Engineer: The target is a FAS1-like dehydratase domain-containing protein from Candidatus Lokiarchaeota, possibly just one domain of it.

Target sequence: MEPEEVKKNADFLVKNLAGKEVQGSATVNVRYKTLVGFAKVYGITDPKYVGPEEEGIIACHAFANNFTIKALYKLLLGMKLIQDGIERPFMLNVGKLLHGGQKYDWEGCVDVKPGDKLKIFAKWGKVWVVEKNMVLFAELFVSVKNQNSELVCKPTVIVAVRPGGY

Starting nanobody: QVQLQESGGGLVQAGGSLRLSCAASGTIDNISEMGWYRQAPGKEREFVAAINYFGFTDYADSVKGRFTISRDNAKNTVYLQMNSLKPEDTAVYYCAVIRLGFGRGELFEYWGQGTQVTVSS

Structure prediction before any mutation:
């Protein structure tokens, strides 16, 4: 991709993404064995997180790493944009996608339990480019709701895309 | 701090194969990408291949179809399988690791010491 095209795409994205919703949603089905297996990898022994299925358990907070990241990238890989009247994918080359990390906000959120069906929605926050290397950075504000439309987690994710990937 | 240990270089005849390895240690949580660059005598360092955290790959045009990058996340190790080697592939091959700084969007690059690959005619 030519430097002129990279610059054009960067300027468009910086100007037009912030505040927009990512179209669609992703779904994650929460299974008992997945929750317990995940908690045990973290060395958790509290029956609240690793007890028998019939006694009820909840997800440890670290489980959010599993559902947030997988679902968010599904949304981004399928995302389309209108640039100069032409539909294009957001992600031109997924090999140039970088993960920057995430933070979780649990305020006002209910616990995740086995059998839950989680829906994941995302909205763009700040979008910027580092002109030295033309790497595009973006915040994504994520909302995760259970089958009863109750919030279970509010992640904030940082992603980056190298030139040629946007 | 990330430390990189490369191995697998050497001398090989044209048409042969080599497998490079690079193990990362130190502060290795959130490694976003691992990859390979090379530098021939008198030339600038050039991109060869990269693989990101999710297993998606990127290749220089000159190596597509001949080289394959892979990673073992449990060992924090990246591999470069180099097949159908040509004299033009002769270079010092450098391992590179990229981490992103959370919250600030900073990009941190770490480089290995390099390993020599020599392809004889």
């Amino acid at each position: 991709m030519e430097p002129e095209e990279v610059k054009k795409n960067a300027d468009f994205l910086v100007k037009n993404l912030a505040g927009k919703e990512v179209q669609g949603s992703a779904t994650v089905n929460v299974r008992y064995k997945t929750l317990v297996g995940f908690a045990k990898v973290y060395g958790i022994t509290d029956p609240k997180y690793v007890g028998p299925e019939e006694e009820g358990i909840i997800a440890c907070h670290a489980f959010a790493n599993n559902f947030t990241i997988k679902a968010l990238y599904k949304l981004l890989l399928g995302m389309k944009l209108i640039q100069d009247g032409i539909e294009r994918p957001f992600m031109l080359n997924v090999g140039k996608l970088l993960h920057g990390g995430q933070k979780y906000d649990w305020e006002g959120c209910v616990d995740v339990k086995p059998g839950d069906k989680l829906k994941i929605f995302a909205k763009w926050g700040k979008v910027w480019v580092v002109e030295k290397n033309m790497v595009l950075f973006a915040e994504l504000f994520v909302s995760v709701k259970n089958q009863n439309s109750e919030l279970v987690c509010k992640p904030t994710v940082i992603v980056a895309v190298r030139p040629g990937g946007y | 701090q990330v430390q990189l240990q490369e191995s697998g270089g050497g001398l090989v005849q044209a048409g042969g194969s080599l497998r490079l390895s690079c193990a990362a240690s130190g502060t290795i949580d959130n490694i976003s990408e691992m990859g390979w660059y090379r530098q021939a005598p008198g030339k600038e360092r050039e991109f060869v291949a990269a693989i990101n955290y999710f297993g998606f790959t990127d290749y220089a045009d000159s190596v597509k179809g001949r080289f394959t990058i892979s990673r073992d996340n449990a060992k924090n190790t990246v591999y470069l399988q180099m097949n159908s080697l040509k004299p033009e592939d002769t270079a010092v091959y450098y391992c590179a690791v990229i981490r992103l700084g959370f919250g600030r969007g900073e990009l941190f690059e770490y480089w290995g010491q390099g390993t020599q690959v020599t392809v004889s005619s």

How does this design sit?

Analyst: The structures are computed, and every effect on binding is a judgment from a modelled interface, with nothing measured. Numbering runs sequentially along each chain, not by an antibody scheme.

The binder gathers around the target loop carrying Leu98 and His99. CDR1 touches that loop and forms a salt bridge with target Arg162. CDR2 meets the helical region around target Tyr73 and Val94, while CDR3 reaches strands bearing target Val135, Phe137 and Ile158.

Engineer: Take Ser32Ala+Glu33Asp in CDR1. Both original residues touch target Leu98; Ser32 also hydrogen-bonds to the target's His99 backbone, and Glu33 pairs with its Arg162. Any binding benefit?

Analyst: None, it's a predicted liability. The variant has no reliable docked position. Aspartate may be too short for the salt bridge, but this pair can't separate the two replacements.

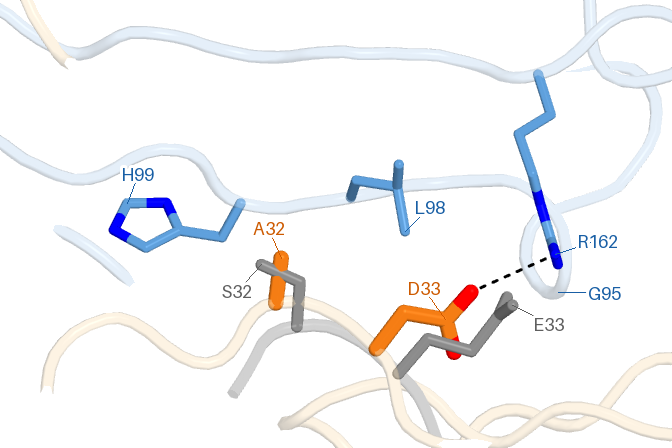
Ser32Ala+Glu33Asp near target Leu98, His99 and Arg162, with old side chains gray, new ones orange and target residues blue. Each close-up shows one of several predicted models, with close polar atoms joined by dashes; some don't hold up in repeat predictions, and the text doesn't count them.

Engineer: CDR2's Phe56 rests against target Val94. Would swapping the incumbent, our best design so far, for Phe56Leu improve our hit?

Analyst: No, a predicted setback, with no convincing placement. Leucine is still hydrophobic, so the ring's size or flat shape probably matters.

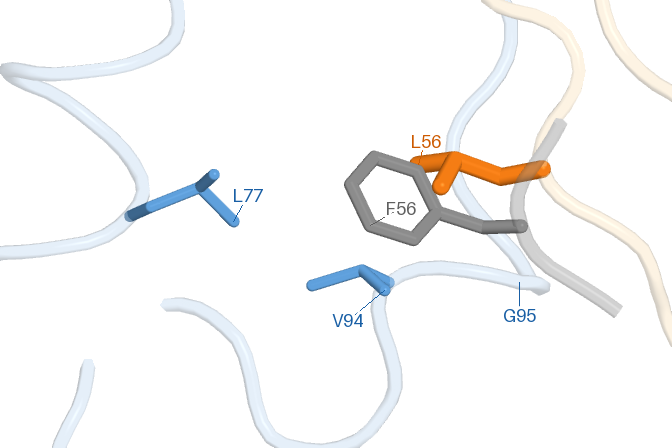
Phe56Leu with target Leu77, Val94 and Gly95.

Engineer: Phe54, also in CDR2, contacts target Ile69, Tyr73 and His99. Is the Phe54Tyr variant a stronger binder?

Analyst: No, it's predicted to be about equivalent. Tyrosine gains a hydrogen bond to target His99 but loses the Tyr73 contact, and those may cancel.

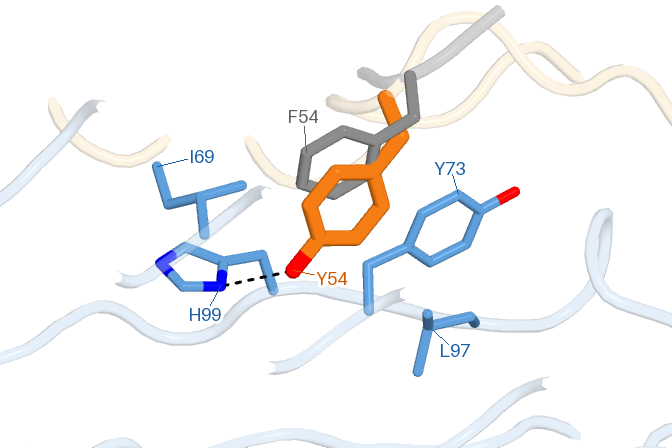
Phe54Tyr with target Ile69, Tyr73 and His99.

Engineer: Any benefit from Phe56Ser, replacing the ring that lies against target Val94?

Analyst: None, the prediction is worse, and the complex is uncertain. Small, polar serine presumably can't cover that hydrophobic spot.

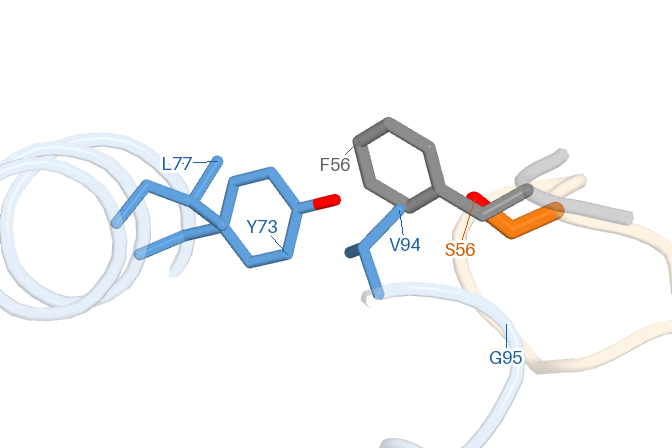
Phe56Ser with target Tyr73, Leu77 and Val94.

Engineer: In CDR3, Phe102 lies across target Gly101, Gln102, Lys103 and Ile158. Would moving to Phe102Leu improve our hit?

Analyst: No, it's a lateral change in the prediction. Leucine keeps those contacts except Lys103, suggesting the ring is dispensable.

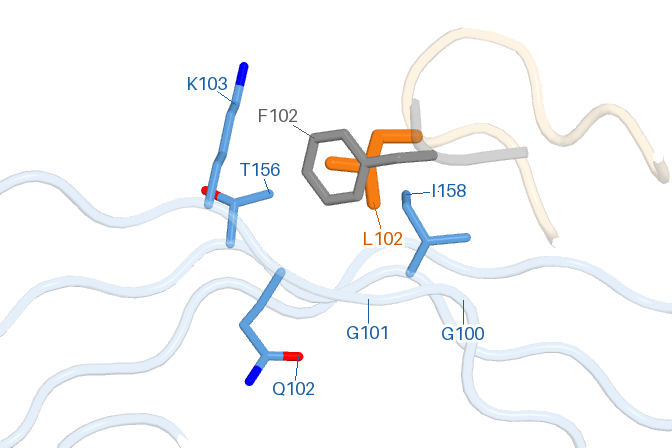
Phe102Leu with target Gly101, Gln102, Lys103 and Ile158.

Engineer: CDR3's Gly105 only grazes target Trp128 and Phe137. Does Gly105Leu bind more strongly?

Analyst: No, it's predicted weaker, with no trustworthy binding arrangement. A side chain may crowd the site, or the loop may need glycine's backbone freedom.

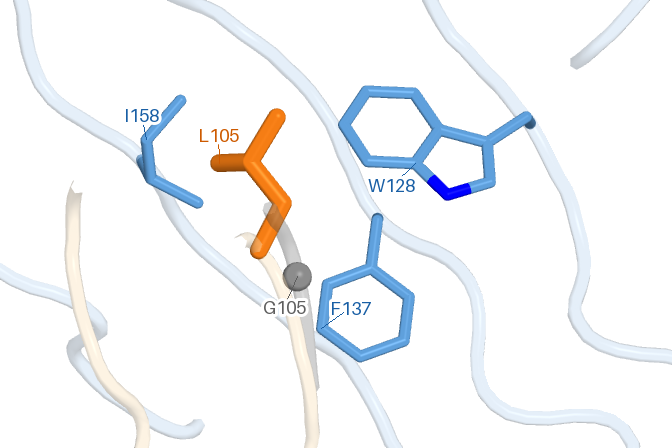
Gly105Leu with target Trp128, Phe137 and Ile158.

Engineer: Any benefit from Glu33Asp+Phe102Leu? Glu33 contacts target Leu98 and Arg162, and Phe102 covers the target's Gly101 to Lys103 and Ile158.

Analyst: None, it's a computed liability, and the docking is unresolved. Phe102Leu alone is neutral, so suspicion falls on Glu33Asp, which keeps the charge but shortens its reach.

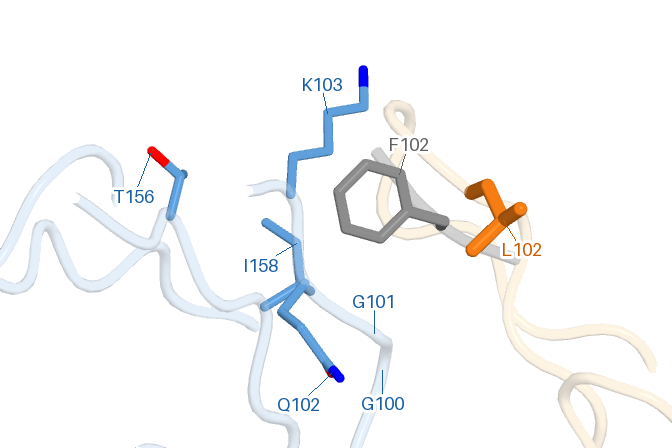
Phe102Leu with target Gly101, Gln102, Lys103 and Ile158.

Engineer: Consider Tyr53Ser+Phe102Gln. CDR2's Tyr53 has no consistent target contact, while Phe102 has that patch around target Lys103 and Ile158. Would this swap improve our hit?

Analyst: Yes, a predicted improvement, and it becomes the incumbent. Neither new residue holds a consistent contact, so the contacts don't explain it. Shedding two bulky rings might let the loops settle differently, but neither replacement can be credited alone.

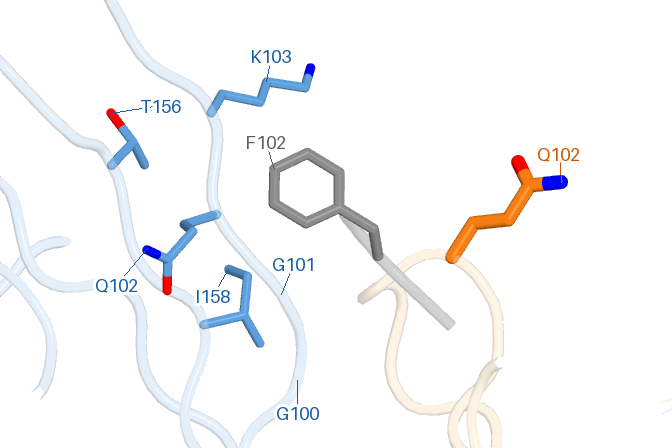
Phe102Gln with target Gly101, Gln102, Lys103 and Ile158.

Engineer: In this incumbent, binder Ser32 touches target Leu98 without the earlier hydrogen bond. Is Ser32Ala a stronger binder?

Analyst: Yes, predicted stronger, and we carry it forward. Alanine keeps the contact, and a methyl group plausibly suits leucine better than a hydroxyl does. That also points toward Glu33Asp as the trouble in the first pair, though the background differs.

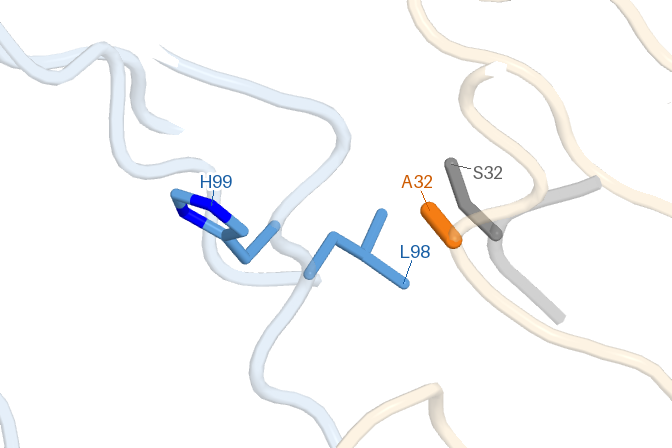
Ser32Ala with target Leu98 and His99.

Engineer: Binder Gly105 now brushes target Trp128, Val130 and Phe137. Any benefit from Gly105Glu?

Analyst: None, it's expected to hurt. Glutamate does rest against target Trp128, but it brings charge to a hydrophobic patch. Since leucine also fares worse, losing glycine itself may be the cost.

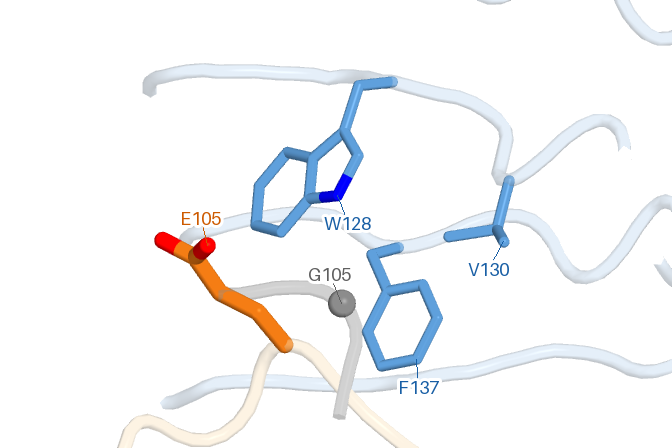
Gly105Glu with target Trp128, Val130 and Phe137.

Engineer: Would Glu33Asn improve our hit? Binder Glu33 still touches target Leu98 and pairs with Arg162.

Analyst: No, a large predicted setback. Neutral asparagine keeps the Leu98 contact but loses the salt bridge, which is the likely cause. New contacts from binder Phe56 to target Tyr73 and binder Leu100 to target Phe137 don't compensate.

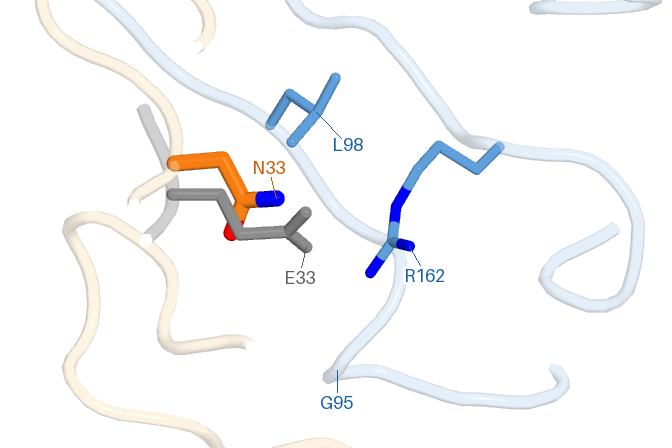
Glu33Asn with target Gly95, Leu98 and Arg162.

Engineer: Binder Ala32 sits against target Leu98. Is the Ala32Ile variant stronger?

Analyst: No, it's predicted far weaker, without a credible docked structure. Branched isoleucine probably overfills a space that fits alanine.

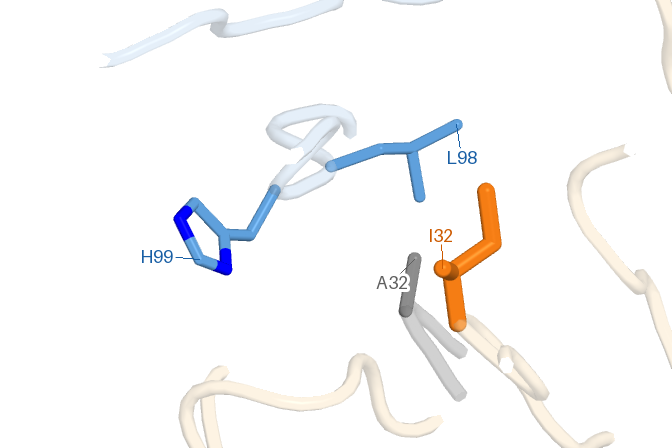
Ala32Ile with target Leu98 and His99.

Engineer: The binder's Ile98, in CDR3, makes only glancing contact with the target's Leu98. Any benefit from Ile98Val?

Analyst: Yes, a predicted benefit, making this the incumbent. Valine merely skims target Arg162, so direct contacts don't account for it. The smaller side chain might help CDR3 seat itself.

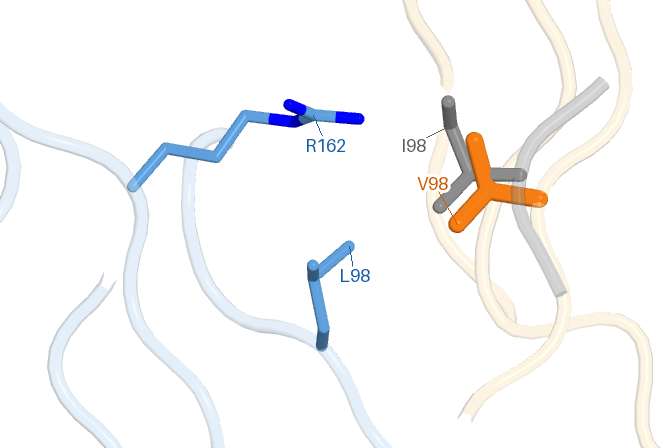
Ile98Val with target Leu98 and Arg162.

Engineer: In CDR3, Leu100 contacts target Leu98, His99, Gly100 and Ala160, and Leu107 contacts target Phe137. Would switching to Leu100Ile+Leu107Arg improve our hit?

Analyst: No, a modelled setback. Isoleucine touches only target Gly100 and Phe137, arginine lies against target Val135, and binder Asp58 gains a salt bridge to target Arg162. Poorer coverage of the loop or charge on a hydrophobic surface could each be responsible.

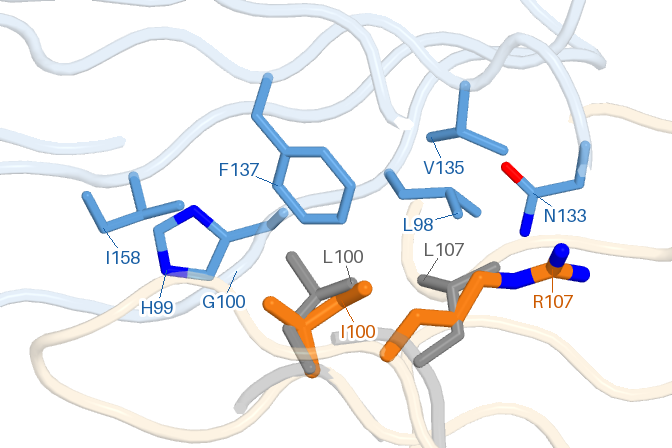
Leu100Ile+Leu107Arg with target Leu98, His99, Gly100, Val135 and Phe137.

Engineer: CDR2's Asp58 hydrogen-bonds to target Asn93, touches Gly95 and Lys96, and forms a salt bridge with that lysine. Is Asp58Gln stronger?

Analyst: No, predicted weaker. Glutamine retains only the Gly95 contact. Losing both the charge pair and the hydrogen bond probably explains it.

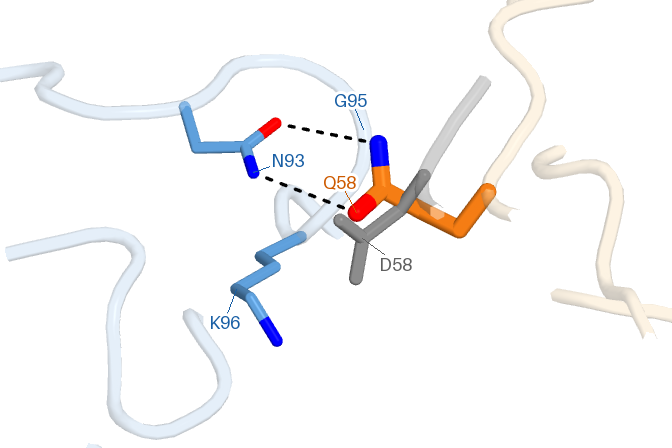
Asp58Gln with target Asn93, Gly95 and Lys96.

Engineer: Any benefit from Glu33Tyr, replacing the binder's acid beside target Leu98 and Arg162?

Analyst: None, it's a severe predicted liability, with no dependable placement. Tyrosine adds bulk and can't form the salt bridge. Together with aspartate and asparagine, it suggests this site needs both glutamate's charge and its length.

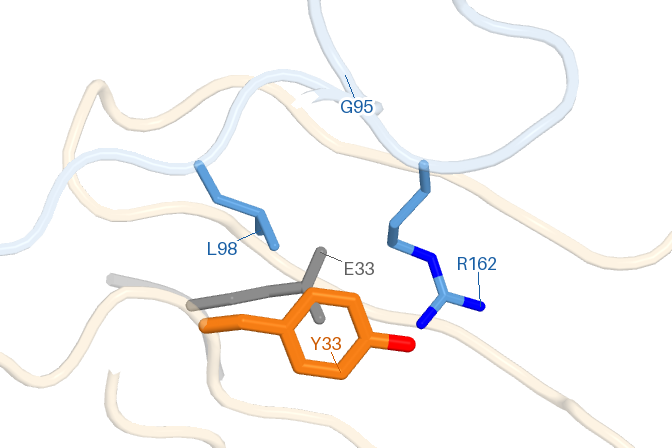
Glu33Tyr with target Gly95, Leu98 and Arg162.

Engineer: Binder Phe54 currently contacts target Tyr73, Leu97 and His99. Would taking Phe54Trp improve our hit?

Analyst: Yes, a predicted improvement, and the new incumbent. Tryptophan keeps those contacts, adds target Leu72 and Leu77, and hydrogen-bonds to His99. Tyrosine also bonds to His99 without a gain, so the broader hydrophobic fit probably matters.

Elsewhere, binder Ala32 gains target His99 and binder Leu107 gains target Leu98, while binder Leu100 loses target Gly100 and Ala160.

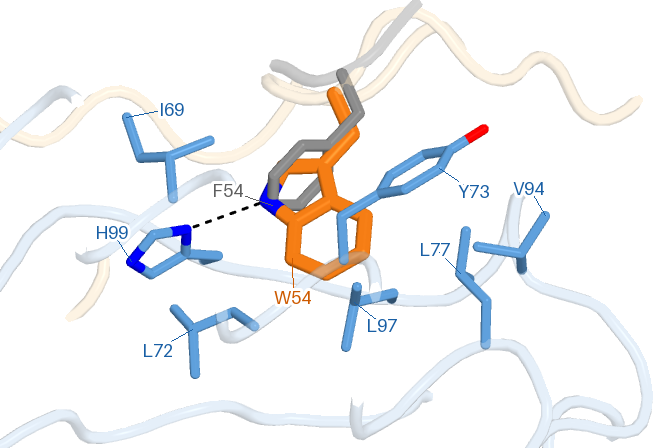
Phe54Trp with target Leu72, Tyr73, Leu77, Leu97 and His99.

Engineer: CDR2's Asn52 hydrogen-bonds to the backbone of target Val94 and Leu97, and binder Gly105 lightly touches target Trp128, Val130 and Phe137. Is Asn52Gln+Gly105Leu stronger?

Analyst: No, predicted much weaker. Glutamine loses both hydrogen bonds, though leucine meets target Trp128, Phe137 and Ile158. Binder Trp54 gains target Val94 and binder Leu107 gains target Arg162, but the central grip loosens: binder Ala32 and Ser53 lose target His99, and binder Glu33 loses target Leu98.

The longer amide may not fit the backbone site, but Gly105Leu is unfavorable alone, so the blame can't be apportioned.

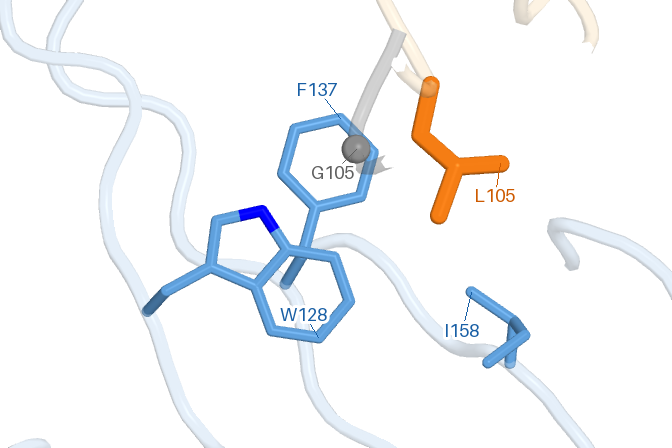
Gly105Leu with target Trp128, Phe137 and Ile158.

Engineer: Which design comes out best overall?

Analyst: The one carrying Ser32Ala+Tyr53Ser+Phe54Trp+Ile98Val+Phe102Gln. It's predicted to bind far better than the start, with a confidently modelled interface.

Final sequence: QVQLQESGGGLVQAGGSLRLSCAASGTIDNIAEMGWYRQAPGKEREFVAAINSWGFTDYADSVKGRFTISRDNAKNTVYLQMNSLKPEDTAVYYCAVVRLGQGRGELFEYWGQGTQVTVSS

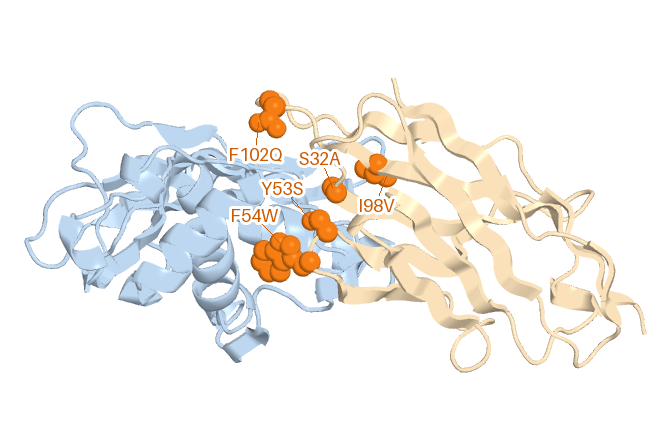
The whole final complex, with the target pale blue, the binder pale orange and side chains that differ from the start as orange spheres.

Engineer: So what does this target want from a binder?

Analyst: The predictions favor a close grip on its Leu98 and His99 loop, flanked by charge pairs: binder Glu33 with target Arg162, and binder Asp58 with target Lys96. Binder Asn52 and Ser53 add short polar side chains that hydrogen-bond to the target backbone, though neither is changed in isolation.

On the helical side they favor aromatics, with binder Trp54 against target Leu72, Tyr73 and Leu77, and binder Phe56 against target Tyr73 and Val94. Binder Leu100 and Leu107 cover the hydrophobic surface around target Leu98 and Phe137, and are best kept on the evidence of one paired change.

Elsewhere in the binder they favor small residues: alanine at 32, valine at 98 and glycine at 105. Position 102 needs no ring. They argue against shortening Glu33, neutralizing either acid, removing the ring at 56, or adding bulk at 32 or 105, even where a hydrophobic neighbor makes it look inviting.